User: The target is a bacterial protein-glutamate O-methyltransferase.

Target sequence: MAAVERVTPEKLAPQEPSGGLCSNCSCEDALDFEIAMAFQPIVDVERREIFSHEALVRGINGEGAGEVFSKVNQDNLYSFDQACRVTAIREASKLDKDARISINFLPNAVYEPEACLKQTLRAARESGYPRDNITFEVTEHEKVNSTKIVEIFKTYQQRGFLTAIDDFGEGYAGLNLLAQFQPDILKLDMLLTRDIHKDKVKQAILRGIKMTADALDIMVVAEGVETKEEYFFLKFNGVRYMQGYYLCKPQFMRMAAPEDINWE

Starting nanobody sequence: QVQLVESGGGLVQPGGSLRLSCVDSRSIPDIYYSNWYRQAPGKERELVAALRESGITNYADSVKGRFTISRDNAKNTVYLQMRDLKPEDTAVYYCNLIDLTSRGPSPWGQGTQVTVSS

Reply: However plausible, the structures and binding effects here are computed, not measured.

User: Numbering each chain sequentially, binder Arg52 forms a salt bridge with target Asp184 and hydrogen-bonds to the target backbone at Gln182, Pro183, Leu216 and Asp217. Binder Ser54, also in CDR2, hydrogen-bonds to Asp217. Would you expect changing arginine 52 to serine and serine 54 to methionine to destabilise the complex?

Reply: Yes, the complex is predicted to be greatly destabilised, so the starting design remains the running best. No reliable binding arrangement emerges. Serine probably cannot reach arginine's partners, and methionine lacks a hydroxyl, but either change could be responsible.

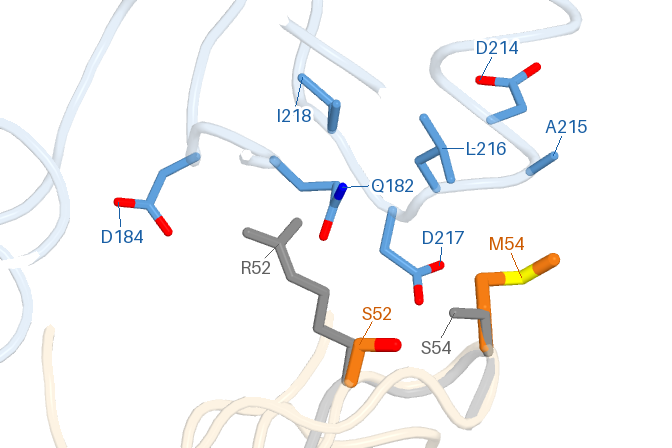
Arginine 52 to serine and serine 54 to methionine are overlaid on the earlier pose near target Asp184 and Asp217, with old side chains gray, new ones orange and target residues blue. Here and below, any dashes link polar atoms that lie close in one sampled model; the text counts only contacts that most of the models share.

User: In CDR3, binder Ser102 hydrogen-bonds through its backbone to target Arg100. Indicate whether serine 102 to alanine, with serine 54 to arginine beside target Asp217, raises, lowers or preserves binding.

Reply: The pair raises predicted binding and joins the running best. Binder Arg54 hydrogen-bonds to target Asp214's backbone and lies against Asp214 and Asp217, while binder Ala102 only grazes target Arg100. Binder Gly55 and Ile56 gain backbone bonds to Asp217, though Arg52 loses some of its bonds. A positive side chain plausibly suits this acidic patch, but neither change is tested alone.

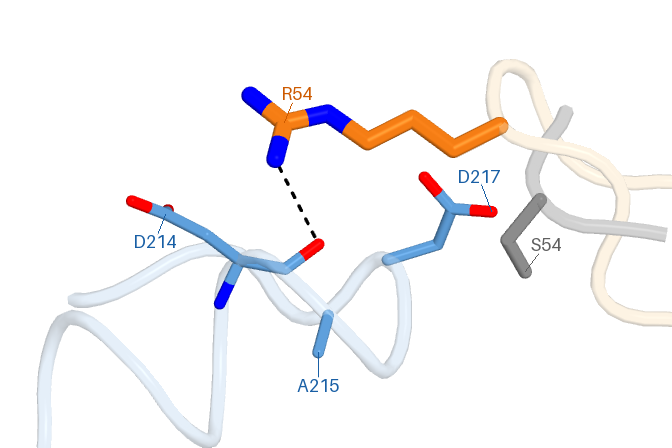
Serine 54 to arginine is shown with target Asp214, Ala215 and Asp217.

User: Binder Arg52 still pairs with target Asp184, Thr101 hydrogen-bonds to target Arg47, and Arg103 forms a salt bridge with target Asp96. True or false: arginine 52 to tyrosine, threonine 101 to tryptophan and arginine 103 to histidine together weaken binding.

Reply: True, predicted binding becomes far weaker, and the variant cannot be placed with confidence. Lost positive charges or added bulk could explain it.

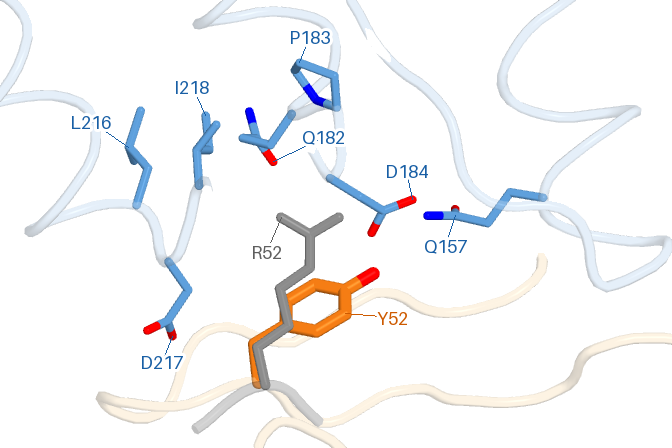
Arginine 52 to tyrosine is overlaid on the earlier pose near target Gln182, Asp184 and Asp217.

User: Binder Leu100 in CDR3 rests against target Met219, and its backbone bonds to target Arg100. If the running best acquires leucine 100 to glutamate, which direction would binding move?

Reply: Sharply downward, the prediction says. There is no dependable structure to inspect, but a charged carboxylate is probably costly to bury on this hydrophobic surface.

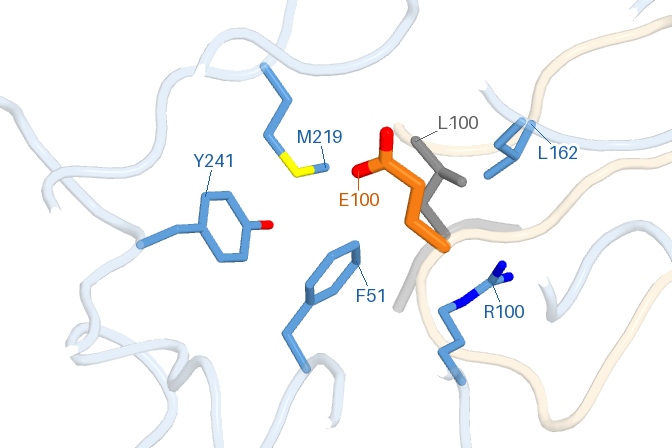
Leucine 100 to glutamate is superimposed on the earlier pose among target Phe51, Leu162 and Met219.

User: With binder Leu100 on target Met219 and binder Arg103 paired with target Asp96, does changing leucine 100 to phenylalanine and arginine 103 to asparagine improve binding?

Reply: No, it makes predicted binding much worse and leaves the contacts uncertain. The ring may fit poorly despite being hydrophobic, and asparagine cannot form the salt bridge. Their effects cannot be separated here.

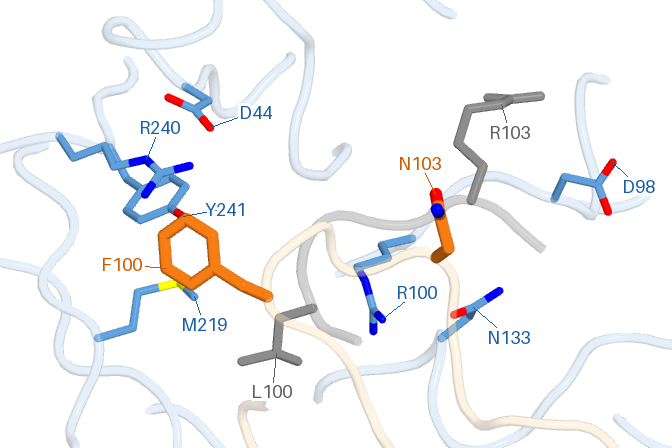
Leucine 100 to phenylalanine and arginine 103 to asparagine are overlaid on the earlier pose near target Asp98, Met219 and Tyr241.

User: Binder Arg54 touches target Asp214 and Asp217, Ile56 lies against target Leu216 and Asp217, and Thr101 bonds to target Arg47. Tell me whether arginine 54 to serine, isoleucine 56 to valine and threonine 101 to proline affect binding.

Reply: They seem to: modelled binding weakens greatly, with no trustworthy placement. The starting design tolerates Ser54, so that reversal is probably not the whole explanation. Valine offers less surface, and proline may distort CDR3.

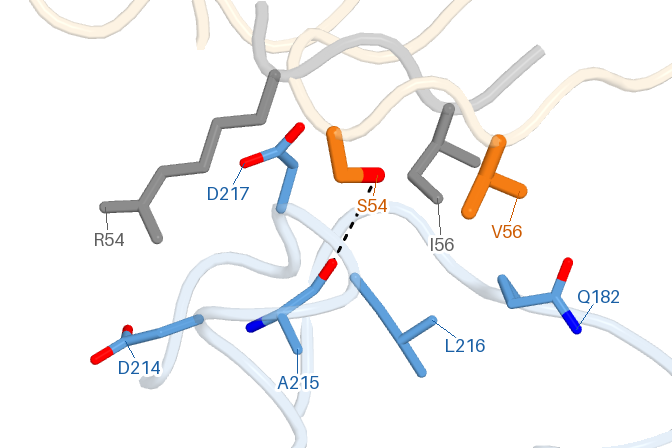
Arginine 54 to serine and isoleucine 56 to valine appear with target Asp214, Leu216 and Asp217.

User: Binder Arg103 pairs with target Asp96 and leans on target Asp98. Would you expect arginine 103 to leucine to destabilise the complex?

Reply: Yes, severe destabilisation is predicted, and leucine's contacts cannot be assigned. This single change suggests that the target's acidic loop needs a positive partner, which may also contribute to the earlier losses with histidine and asparagine here.

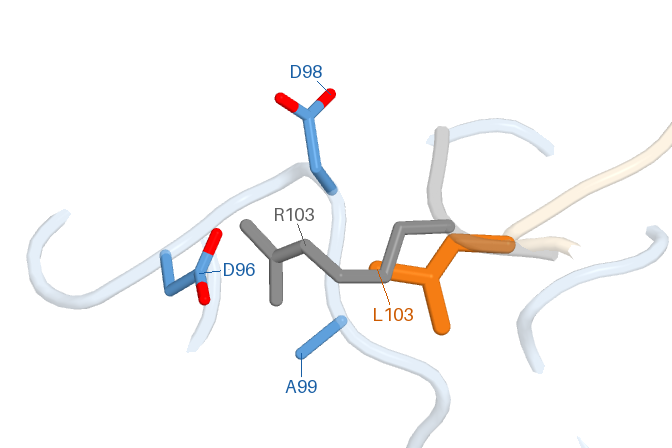
Arginine 103 to leucine is laid over the earlier pose beside target Asp96, Asp98 and Ala99.

User: Binder Arg52 bonds to the backbone of target Gln182 and Pro183, besides pairing with Asp184. Indicate whether arginine 52 to glycine raises, lowers or preserves binding.

Reply: It lowers predicted binding drastically, leaving no well-defined complex. Glycine removes all the side chain's hydrogen-bond donors and may also loosen CDR2.

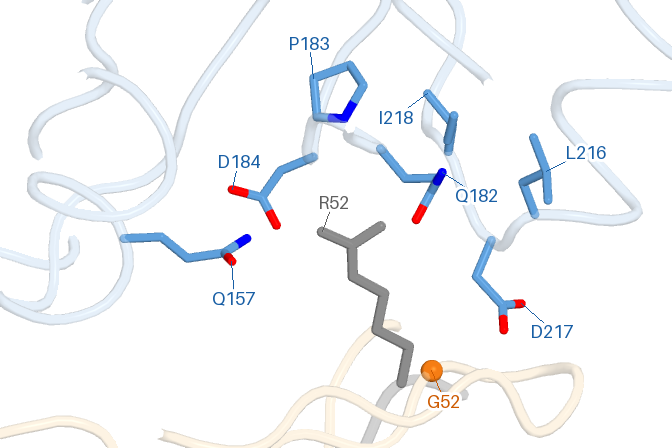
Arginine 52 to glycine is shown beside target Gln182, Pro183 and Asp184.

User: Starting from those same contacts, true or false: arginine 52 to histidine makes the nanobody a weaker binder.

Reply: True, it is expected to become much weaker, again without a reliable placement. Histidine can donate hydrogen bonds, but it is shorter and mostly neutral, so polarity alone seems insufficient.

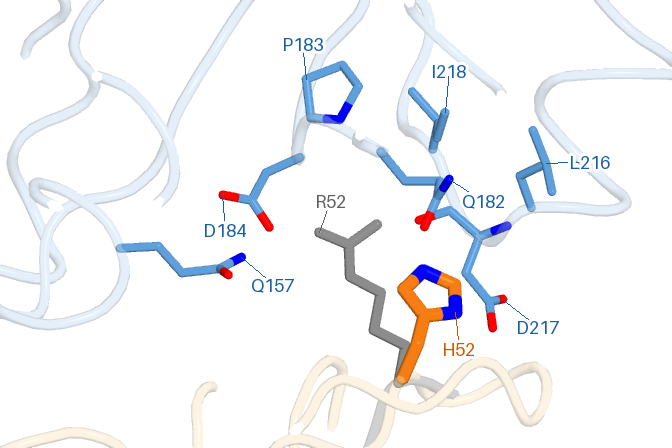
Arginine 52 to histidine is overlaid on the earlier pose near target Gln182, Asp184 and Asp217.

User: In CDR1, binder Tyr33 touches target Leu162 and hydrogen-bonds to target Asp184. Does tyrosine 33 to arginine improve binding?

Reply: Yes, predicted binding improves, making this the running best. Binder Arg33 forms a salt bridge with Asp184, and neighbouring Tyr32 gains hydrogen bonds to target Asp184 and the Asp217 backbone. Charge pairing and these new bonds apparently outweigh losing binder Asp30's salt bridge with target Arg240 and binder Leu100's backbone bond to target Arg100.

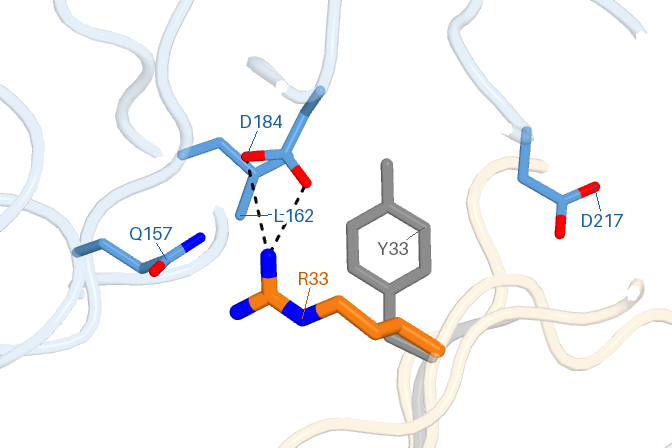
Tyrosine 33 to arginine appears with target Leu162, Asp184 and Asp217.

User: Binder Tyr32 now bonds to target Asp184 and Asp217. Binder Glu53 bonds to Asp217 through its backbone but brings a like charge close, and binder Ile98 only brushes target Arg100, Asp132 and Leu162. Which way would binding move with tyrosine 32 to aspartate, glutamate 53 to proline and isoleucine 98 to leucine?

Reply: Upward, by prediction, and all three enter the running best. Binder Pro53 rests against target Asp217 and Leu98 against target Asp132, while Asp32 makes no lasting contact. Binder Arg33 gains a bond to Asp217's backbone, though Arg52 loses its salt bridge. Less charge repulsion and closer packing may both help, but no single change can take the credit.

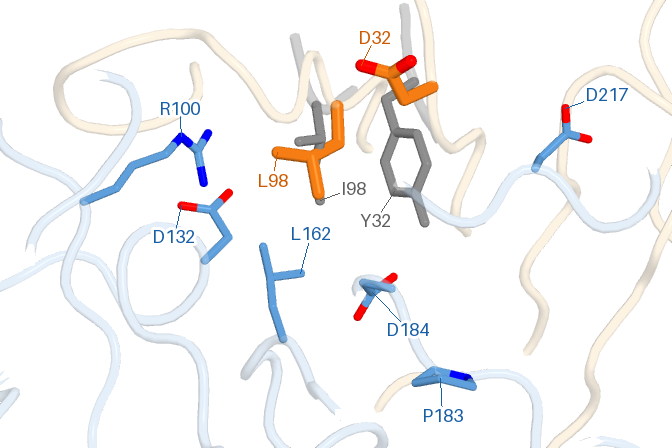
Isoleucine 98 to leucine and tyrosine 32 to aspartate are shown with target Asp132, Asp184 and Asp217.

User: Binder Ala102 now hydrogen-bonds through its backbone to target Arg100. Tell me whether alanine 102 to threonine affects binding.

Reply: It doesn't appear to: predicted binding is about the same, and the running best keeps alanine. Threonine makes the same backbone bond, which probably explains why the side chain matters little.

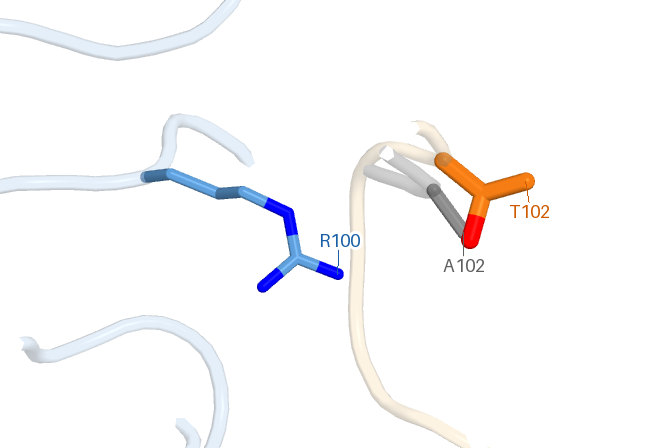
Alanine 102 to threonine is shown beside target Arg100.

User: Binder Pro53 sits against target Asp217, and binder Thr101 now only skims target Phe51, Arg100, Met219 and Tyr241. Would you expect proline 53 to isoleucine and threonine 101 to leucine to destabilise the complex?

Reply: Yes, the modelled complex is less stable, so neither is kept. Yet binder Leu101 settles against target Phe51 and Tyr241, Ile53's backbone bonds to target Asp217, and Arg52 regains its salt bridge. These contacts do not explain the decline.

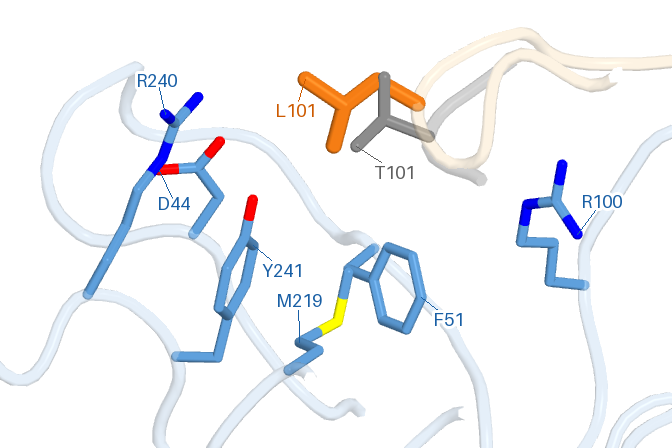
Threonine 101 to leucine appears among target Phe51, Met219 and Tyr241.

User: Binder Leu98 touches target Asp132, Leu100 lies against target Leu162 and Met219, and Ser106 hydrogen-bonds to target Asp132. Indicate whether leucine 98 to glycine, leucine 100 to asparagine and serine 106 to threonine raise, lower or preserve binding.

Reply: They lower computed binding steeply, and no credible arrangement remains. A polar residue at position 100 may be unwelcome, as glutamate suggests, but the other changes could also contribute.

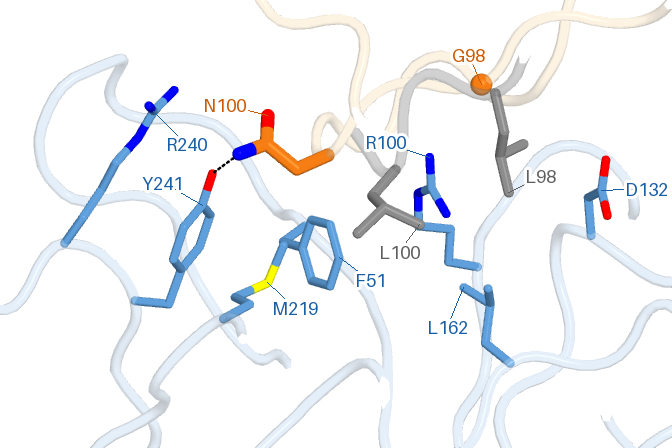
Leucine 100 to asparagine and leucine 98 to glycine are shown with target Asp132, Leu162 and Met219.

User: Binder Arg52 currently bonds to the target backbone at Gln182, Pro183, Leu216 and Asp217. True or false: arginine 52 to asparagine weakens binding.

Reply: True, predicted binding becomes far weaker. Of those bonds, Asn52 keeps only the one to Leu216. Binder Arg33 and Arg54 also lose hydrogen bonds to target Asp217, and binder Asp32 brings a like charge near it. Asparagine seems too short to span the stretches of backbone that arginine links.

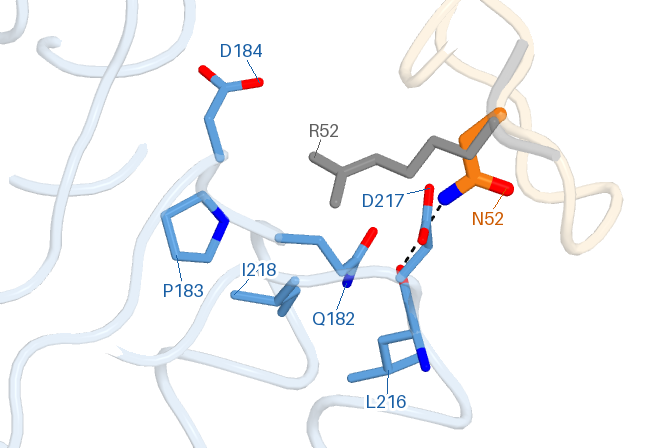
Arginine 52 to asparagine appears with target Gln182, Pro183, Leu216 and Asp217.

User: Which design is best overall?

Reply: It carries serine 54 to arginine, serine 102 to alanine, tyrosine 33 to arginine, tyrosine 32 to aspartate, glutamate 53 to proline and isoleucine 98 to leucine. It is predicted to bind far better than the starting design.

Final sequence: QVQLVESGGGLVQPGGSLRLSCVDSRSIPDIDRSNWYRQAPGKERELVAALRPRGITNYADSVKGRFTISRDNAKNTVYLQMRDLKPEDTAVYYCNLLDLTARGPSPWGQGTQVTVSS

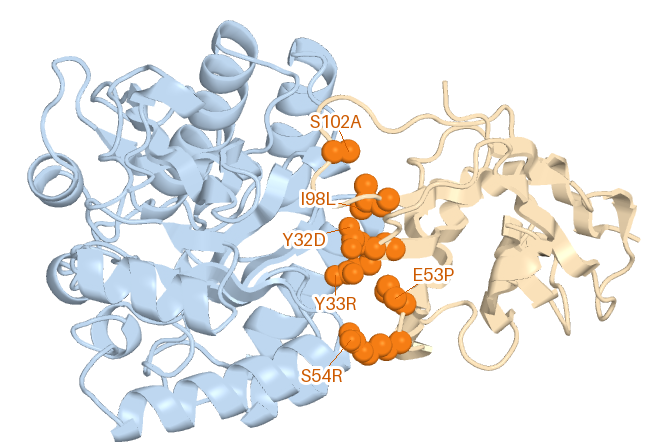
The whole final complex shows the target in pale blue and the binder in pale orange, with side chains that differ from the start as orange spheres.

User: What does this target want from a binder?

Reply: The predictions favor arginines facing its acidic patches and exposed backbone. Binder Arg52 links the target loops around Gln182 and Asp217, apparently relying more on reach and hydrogen bonding than on a salt bridge. Binder Arg33 pairs with target Asp184, and binder Arg103 with target Asp96. Binder Arg54 and an uncharged Pro53 seem to suit target Asp217, although both arrive alongside other changes.

They also favor leucine at binder position 100, against target Leu162 and Met219. CDR3 backbone bonds to target Asp98 and Arg100 support the modelled interface, as do untested framework contacts from binder Glu44 to target Arg125 and Arg131, and from binder Leu47 to target Gln158. Binder position 102 accepts alanine or threonine.

The predictions argue against replacing binder Arg52, removing the charge at 103 or making 100 polar, and more tentatively against acidic side chains near target Asp217. Extra hydrophobic contact, as at binder position 101, does not guarantee better predicted binding.